# A nanobody against holo-[acyl-carrier-protein] synthase from Thiotrichales

Target, holo-[acyl-carrier-protein] synthase: MIIGIGVDIAKVSRFEKVLERHGERFVERILHPNEQNRYQTHGQPLSFFAKRYAAKEALSKALGTGIAKGVNFNEIEVRQDENGRPFLVLHESTLEVANKLGVKNLFLSLSDEQEYAIANVVLEG

Starting nanobody (VHH): EVQLVESGGGLVQAGGSLRLSCVASGITISDRTMAWYRQPPGNERDWVATIGYGGTRYADSVKGRFTVSRDNAKNTLYLQMNSLEPEDTATYYCWDQGKNIWGQGTLVTVSS

In silico complex, binder last:
């Protein structure tokens, strides 16, 4: 049974100034620690960041909470499987919120074009 | 040259404790975000603990058992590991966010 669906689109350039001015602190607030070191070595850091931001916003919409009520950006991790396919791993209080809602499966699709990143999340109970 | 050198790993029985050290040179560790990661055999490197602007933060799997701290006078980051389990077996790495520098790692083996 579908519990929720969320979509988000993020303009890549939106993050340029904030990452230049507040980089370390902003990265710490938005990225999970497993994403933080990958971000710093990534050849396209703005695109990497925009995709993860969009994914986390889409998840928060699918949960129905937004980034609030125990759902935090840096507790949501975008991982890749052996084929490079992205998937979500939830941690800490964000995992607890999803569990209380009866979420059993999370599905993520990411796409990007030069200027935009888009994410779609489906939650299944 | 900035270097991070981990030590304190070894073989320990389940339920035991170890303290890992990460000695920094070429950088002063105070007021920086630093972290511990671990890589189990045949697996990817995974986050363990962070000490930074918001204080300390821990992965779910180690919360309540591990404590990250630093001694600014010795320029050393620590990871106190208690109630060790075989699943904690891994090479442990120290990481500095600002310089994106890793240590060489120290092996921890927890026997059942």
């Amino acid at each position: 049974m579908i519990i929720g669906i969320g979509v988000d689109i993020a303009k890549v350039s939106r993050f340029e100034k904030v990452l230049e001015r507040h980089g370390e602190r902003f990265v710490e607030r938005i990225l999970h620690p497993n994403e933080q070191n990958r971000y710093q070595t990534h050849g396209q850091p703005l695109s990497f960041f925009a995709k993860r931001y969009a994914a986390k916003e889409a998840l928060s919409k699918a949960l129905g909470t937004g980034i609030a009520k125990g759902v935090n950006f840096n507790e949501i991790e975008v991982r890749q499987d052996e084929n490079g396919r992205p998937f979500l791993v939830l941690h800490e209080s964000t995992l607890e919120v999803a569990n209380k809602l009866g979420v059993k499966n999370l599905f993520l699709s990411l796409s990007d074009e030069q200027e935009y990143a888009i994410a779609n999340v489906v939650l299944e109970g | 040259e900035v270097q991070l050198v981990e030590s304190g790993g070894g073989l320990v029985q389940a339920g035991g404790s170890l303290r890992l050290s990460c000695v920094a040179s070429g950088i002063t560790i105070s007021d920086r975000t630093m972290a511990w990661y671990r890589q189990p055999p045949g697996n990817e490197r995974d986050w363990v603990a962070t000490i930074g602007y918001g204080g300390t933060r821990y992965a779910d799997s180690v919360k309540g058992r591990f404590t990250v701290s630093r001694d600014n006078a010795k320029n050393t980051l620590y990871l106190q590991m208690n109630s060790l389990e075989p699943e904690d077996t891994a090479t442990y790495y120290c990481w500095d966010q600002g310089k994106n520098i890793w240590g060489q790692g120290t092996l921890v083996t927890v026997s059942s």

The site was mostly helical and polar. It included target residues E24 to R29, the stretch from H32 to T41, and patches around N74 and E92. The nanobody met it with both CDR loops and framework residues. Numbering runs sequentially along each chain and follows no antibody scheme. Every structure here, and every gain, loss or tie, is a computational estimate, not a measurement.

## G98→Y

Replacing G98 with tyrosine in the binder's CDR3 weakened the modelled interaction. The glycine had only grazed target E24, whereas the ring lay against it. The added contact does not explain the decrease, though the loop may have needed glycine's flexibility.

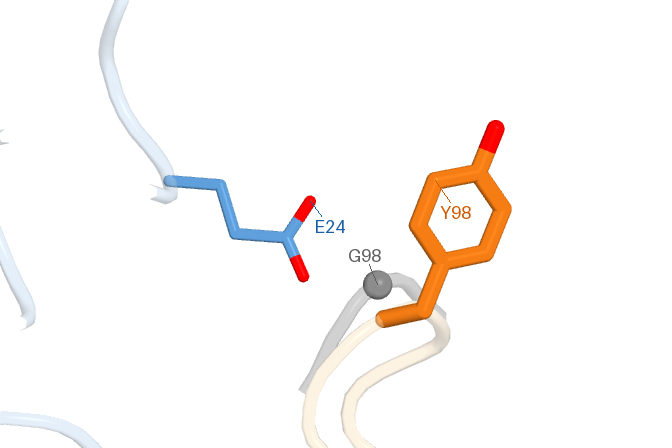
G98→Y beside target E24, with the old side chain in gray, the new one in orange and target residues in blue. Throughout, dashed lines are the polar contacts of just the one model drawn; the description keeps to bonds found in a majority of the models.

## R57→N

With R57→N in CDR2, predicted affinity decreased sharply. The arginine had rested against target P33 and N74, hydrogen-bonded to the N74 backbone and formed a salt bridge with E92. The asparagine variant could not be placed reliably on the target. A short, neutral amide probably could not span those partners.

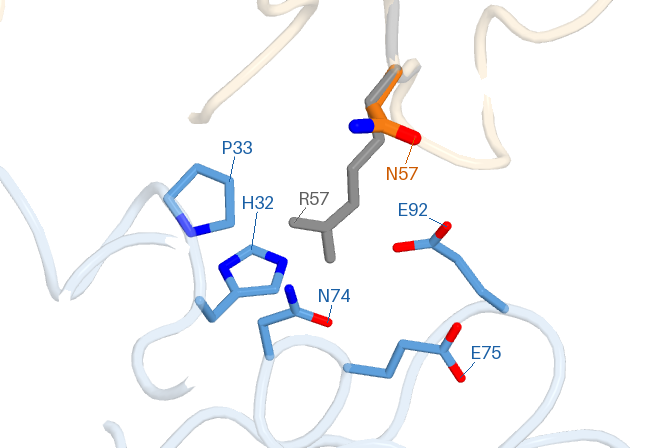
R57→N laid onto the earlier design's pose, with target H32, P33, N74, E75 and E92.

## R57→Y

The R57→Y variant scored far below the running best, and its binding mode was uncertain. Tyrosine is large and can donate a hydrogen bond, but its rigid, neutral ring cannot reproduce arginine's salt bridge to target E92.

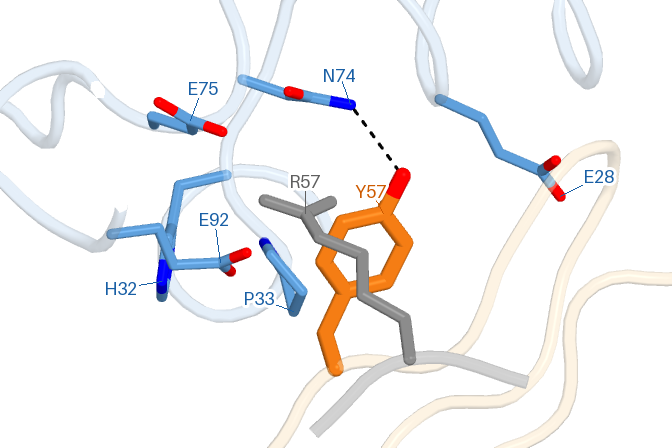
R57→Y with target E28, H32, P33, N74, E75 and E92.

## T33→Y

T33→Y, in CDR1, made the modelled interaction much weaker. The threonine had hydrogen-bonded to target E28, and with tyrosine no dependable pose emerged. Tyrosine carries its hydroxyl much farther from the backbone, so it may have been too long for this spot.

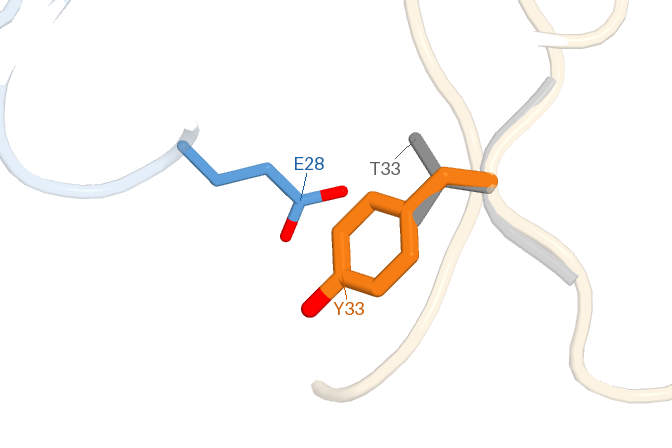
T33→Y laid onto the earlier design's pose, with target E28.

## Y53→W

Predicted affinity was essentially unchanged by Y53→W in CDR2. Both rings lay against target R25, suggesting that either aromatic face suited the arginine side chain. The running best kept its tyrosine.

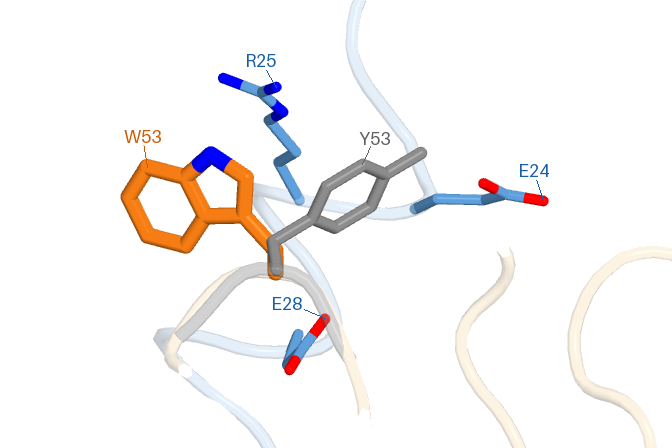
Y53→W with target E24, R25 and E28.

## R57→G

Exchanging R57 for glycine brought a large decrease in predicted affinity. No side chain remained to reach target P33, N74 or E92, and the complex could not be modelled with confidence. Glycine cannot crowd its neighbours, so the loss of arginine's contacts seemed the likelier cause.

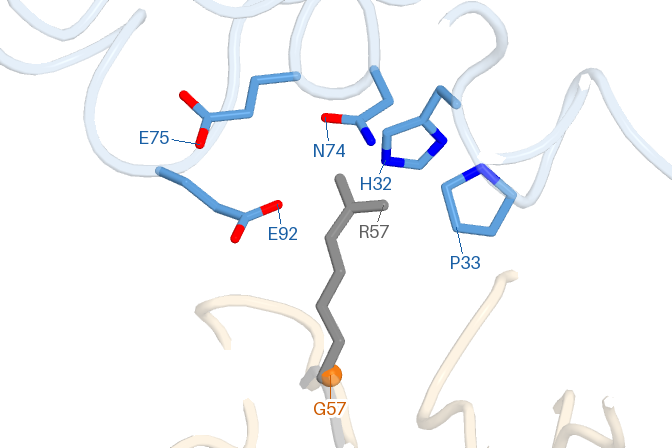
R57→G laid onto the earlier design's pose, with target H32, P33, N74, E75 and E92.

## N100→D

N100→D in CDR3 scored far below the running best. The asparagine had sat against target Q40, while the aspartate variant had no reliable placement. The two residues are nearly the same shape, which pointed to the new negative charge or the missing amide hydrogen-bond donor.

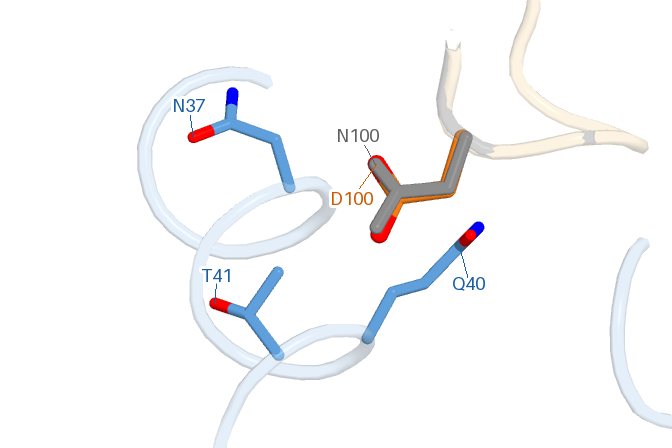
N100→D laid onto the earlier design's pose, with target N37, Q40 and T41.

## N100→L

The modelled interaction also became much weaker with N100→L. Leucine still touched target Q40, but the binder shifted its pose. Taken with the aspartate result, this suggested a need for a neutral polar amide that similar size alone could not meet.

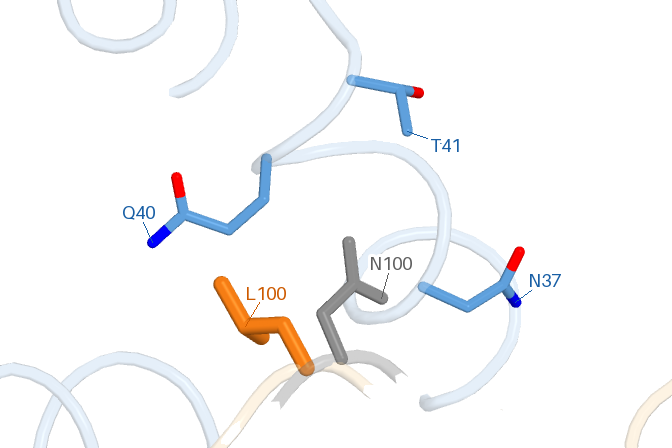
N100→L with target N37, Q40 and T41.

## R57→K

R57→K decreased predicted affinity steeply and left the pose in doubt. Lysine preserved the positive charge, so charge alone was apparently insufficient. Arginine's longer reach and flat guanidinium group, with several hydrogen-bond donors, may be what let it engage target E92 and the N74 backbone together.

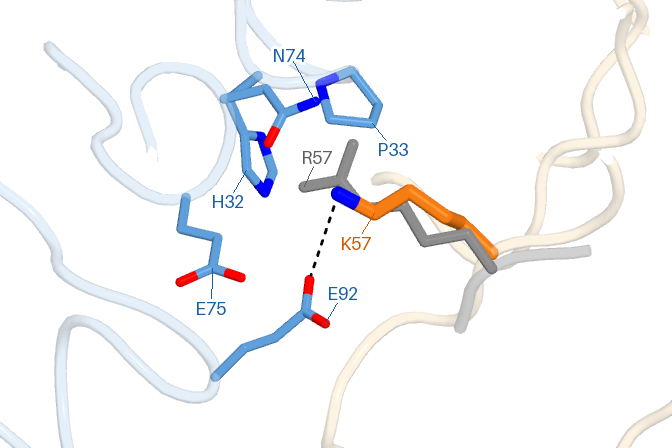
R57→K with target H32, P33, N74, E75 and E92.

## T33→A

With T33→A, the design scored far below the running best. Alanine lacked the hydroxyl that had bonded to target E28, and no trustworthy pose was found. Since tyrosine had also fared poorly, the position seemed to need a hydroxyl on a compact side chain.

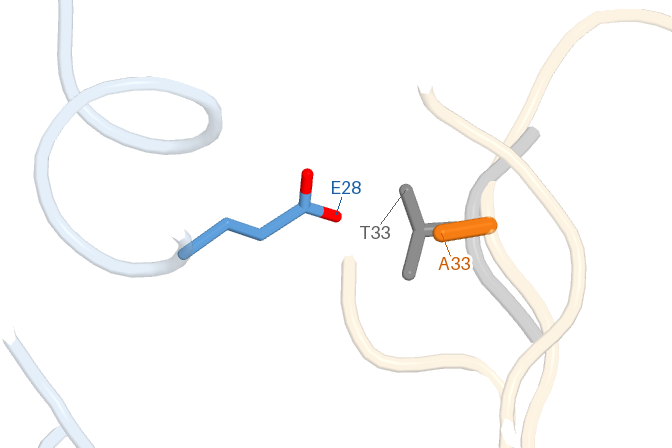
T33→A laid onto the earlier design's pose, with target E28.

## R57→L

Leucine in place of R57 greatly weakened the modelled interaction, and the binder's position was again uncertain. A hydrophobic side chain might cover target P33, but it offers nothing to E92 or the N74 backbone. Arginine's combination of length, charge and hydrogen bonding appeared hard to imitate.

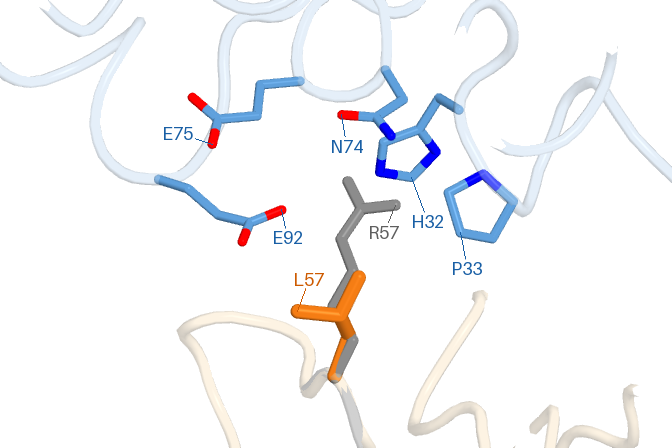
R57→L laid onto the earlier design's pose, with target H32, P33, N74, E75 and E92.

## Q97→F

Q97→F in CDR3 increased predicted affinity substantially. The glutamine had only brushed target E24, Q36 and Q40. Phenylalanine settled against E24, V27 and Q40, and its backbone hydrogen-bonded to Q40. The ring probably filled an underused space, covering the valine and the aliphatic parts of its polar neighbours. This variant became the running best, and F97 was carried forward.

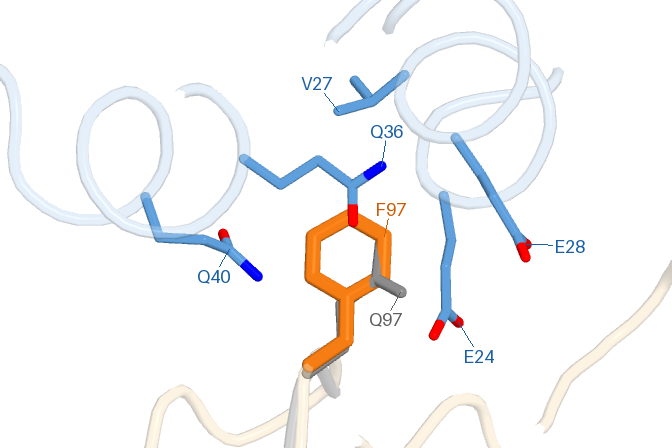
Q97→F with target E24, V27, E28, Q36 and Q40.

## Y58→V

Y58→V in CDR2 scored far below the F97 running best. The tyrosine had made only glancing contact with target E92, and valine had no consistent contact. The larger losses lay elsewhere: binder Y37 and R57 both lost their packing against target P33, and Y37 lost its hydrogen bond to target N37. Y58 may therefore have supported the shape of the binding surface.

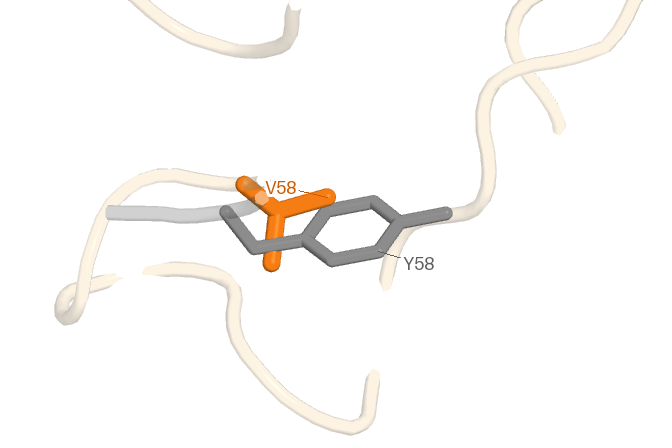
Y58→V, with no target residue close enough to be drawn.

## G54→Y

The modelled interaction got stronger with G54→Y in CDR2. Glycine had made no lasting contact with the target. Tyrosine hydrogen-bonded to the backbone of target R25 and lay against E28 and R29, while the backbone of binder Y53 gained a hydrogen bond to E28. The new ring seemed to seat the loop more closely on this helix. The design carrying Q97→F/G54→Y became the running best.

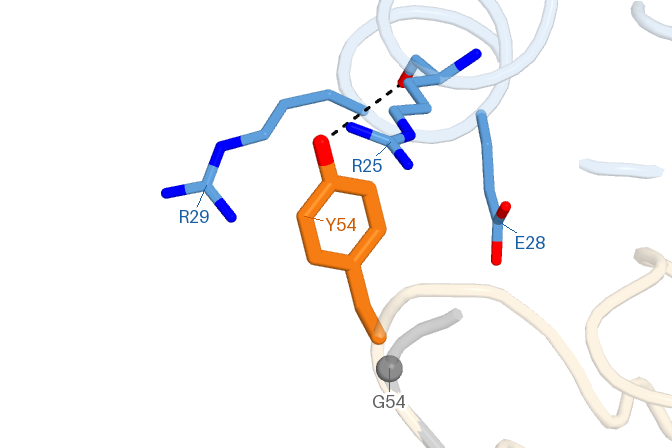
G54→Y with target R25, E28 and R29.

## Y53→D

Predicted affinity fell far below that of the running best after Y53→D. In this background, Y53 had rested on target R25 and E28, with its backbone bonded to E28. Aspartate scarcely reached R25, and binder Y54 lost its hydrogen bond to the R25 backbone. An acid might seem a natural partner for arginine, but this one was short and sat near the acidic E28. Given the earlier tolerance of tryptophan, a broad aromatic surface appeared to matter more.

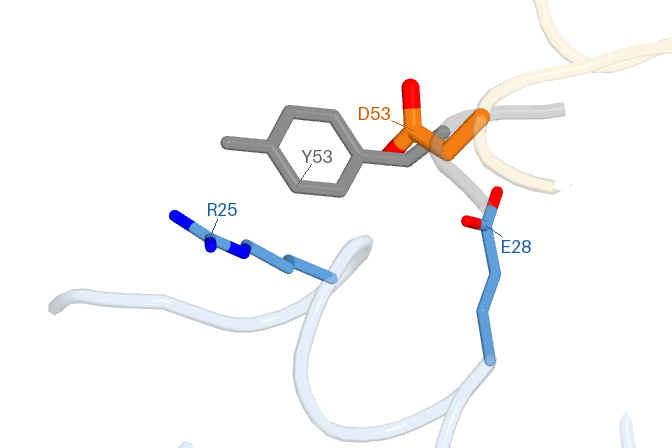
Y53→D with target R25 and E28.

## Y54→R

Y54→R made the modelled interaction much weaker. Tyrosine's packing and its hydrogen bond to the target R25 backbone gave way to a positive charge close to target R29, a probable source of repulsion. The backbone bond from binder Y53 to target E28 also disappeared. A new salt bridge between binder E44 and target R38 did not make up the difference.

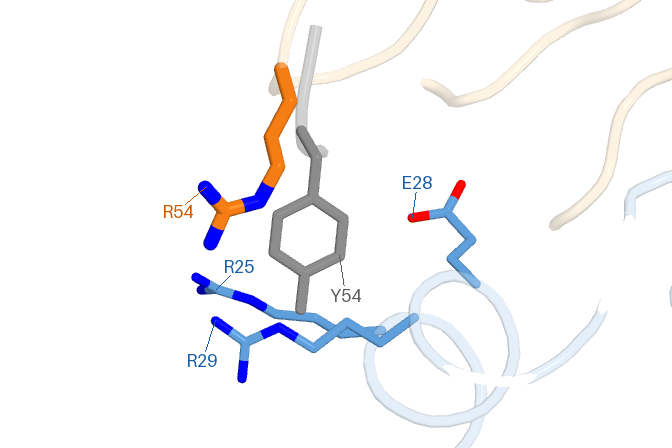
Y54→R with target R25, E28 and R29.

## W95→Y

The W95→Y variant, in CDR3, scored far below the running best. Tryptophan had lain across target Q36 and N37, whereas the tyrosine variant gave no convincing pose. The smaller ring may have covered too little of these residues, or given less support to the surrounding binder side chains.

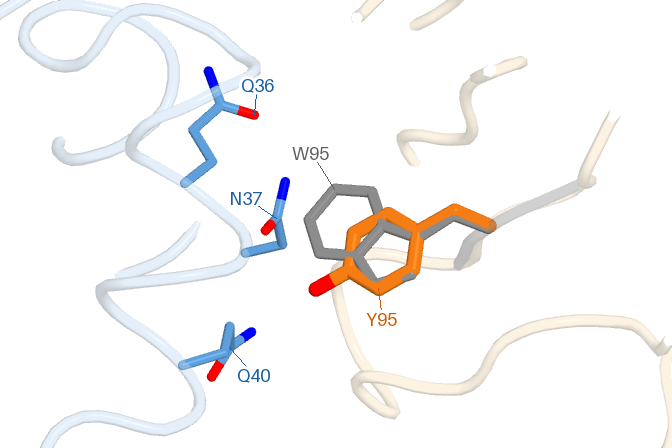
W95→Y laid onto the earlier design's pose, with target Q36, N37 and Q40.

## The final design

The best design overall carried Q97→F/G54→Y: EVQLVESGGGLVQAGGSLRLSCVASGITISDRTMAWYRQPPGNERDWVATIGYYGTRYADSVKGRFTVSRDNAKNTLYLQMNSLEPEDTATYYCWDFGKNIWGQGTLVTVSS

It scored far above the starting nanobody, and its interface was predicted with confidence. Both replacements put an aromatic ring where the original residue had made little or no contact, and the starting contacts were retained.

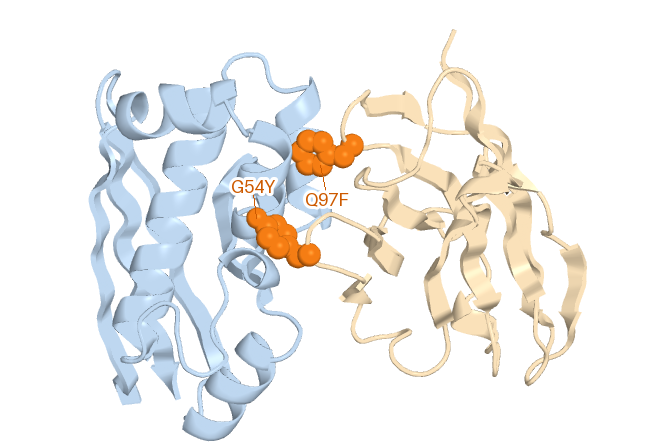
The whole final complex, with the target in pale blue, the binder in pale orange and the side chains that differ from the start as orange spheres.

## What this target wants from a binder

The predictions favor a specific set of polar side chains on the binder: arginine at 57 to link target P33, N74 and E92, threonine at 33 to hydrogen-bond with target E28, and asparagine at 100 beside target Q40.

Around these, they favor aromatic rings. Binder F97 covered target E24, V27, Q36 and Q40, and Y54 lay along R25, E28 and R29. Position 53 accepted tyrosine or tryptophan against target R25, while position 95 preferred tryptophan over Q36 and N37. Binder Y58 appeared worth keeping despite its slight direct contact.

Binder Y37, D46, W47 and W102 met the target stretch from H32 to N37, and D60 engaged target E92. These framework residues carried part of the modelled interface but were never varied, so their tolerance is unknown.

The predictions argue against a positive charge at binder position 54, aspartate at 53 or 100, and leucine at 100. They also discourage assuming that a similar residue will do, as lysine at 57 and tyrosine at 95 showed. Nor do they favor a ring at every opening: tyrosine lowered predicted affinity at 33, 57 and 98, even though at 98 it added a contact.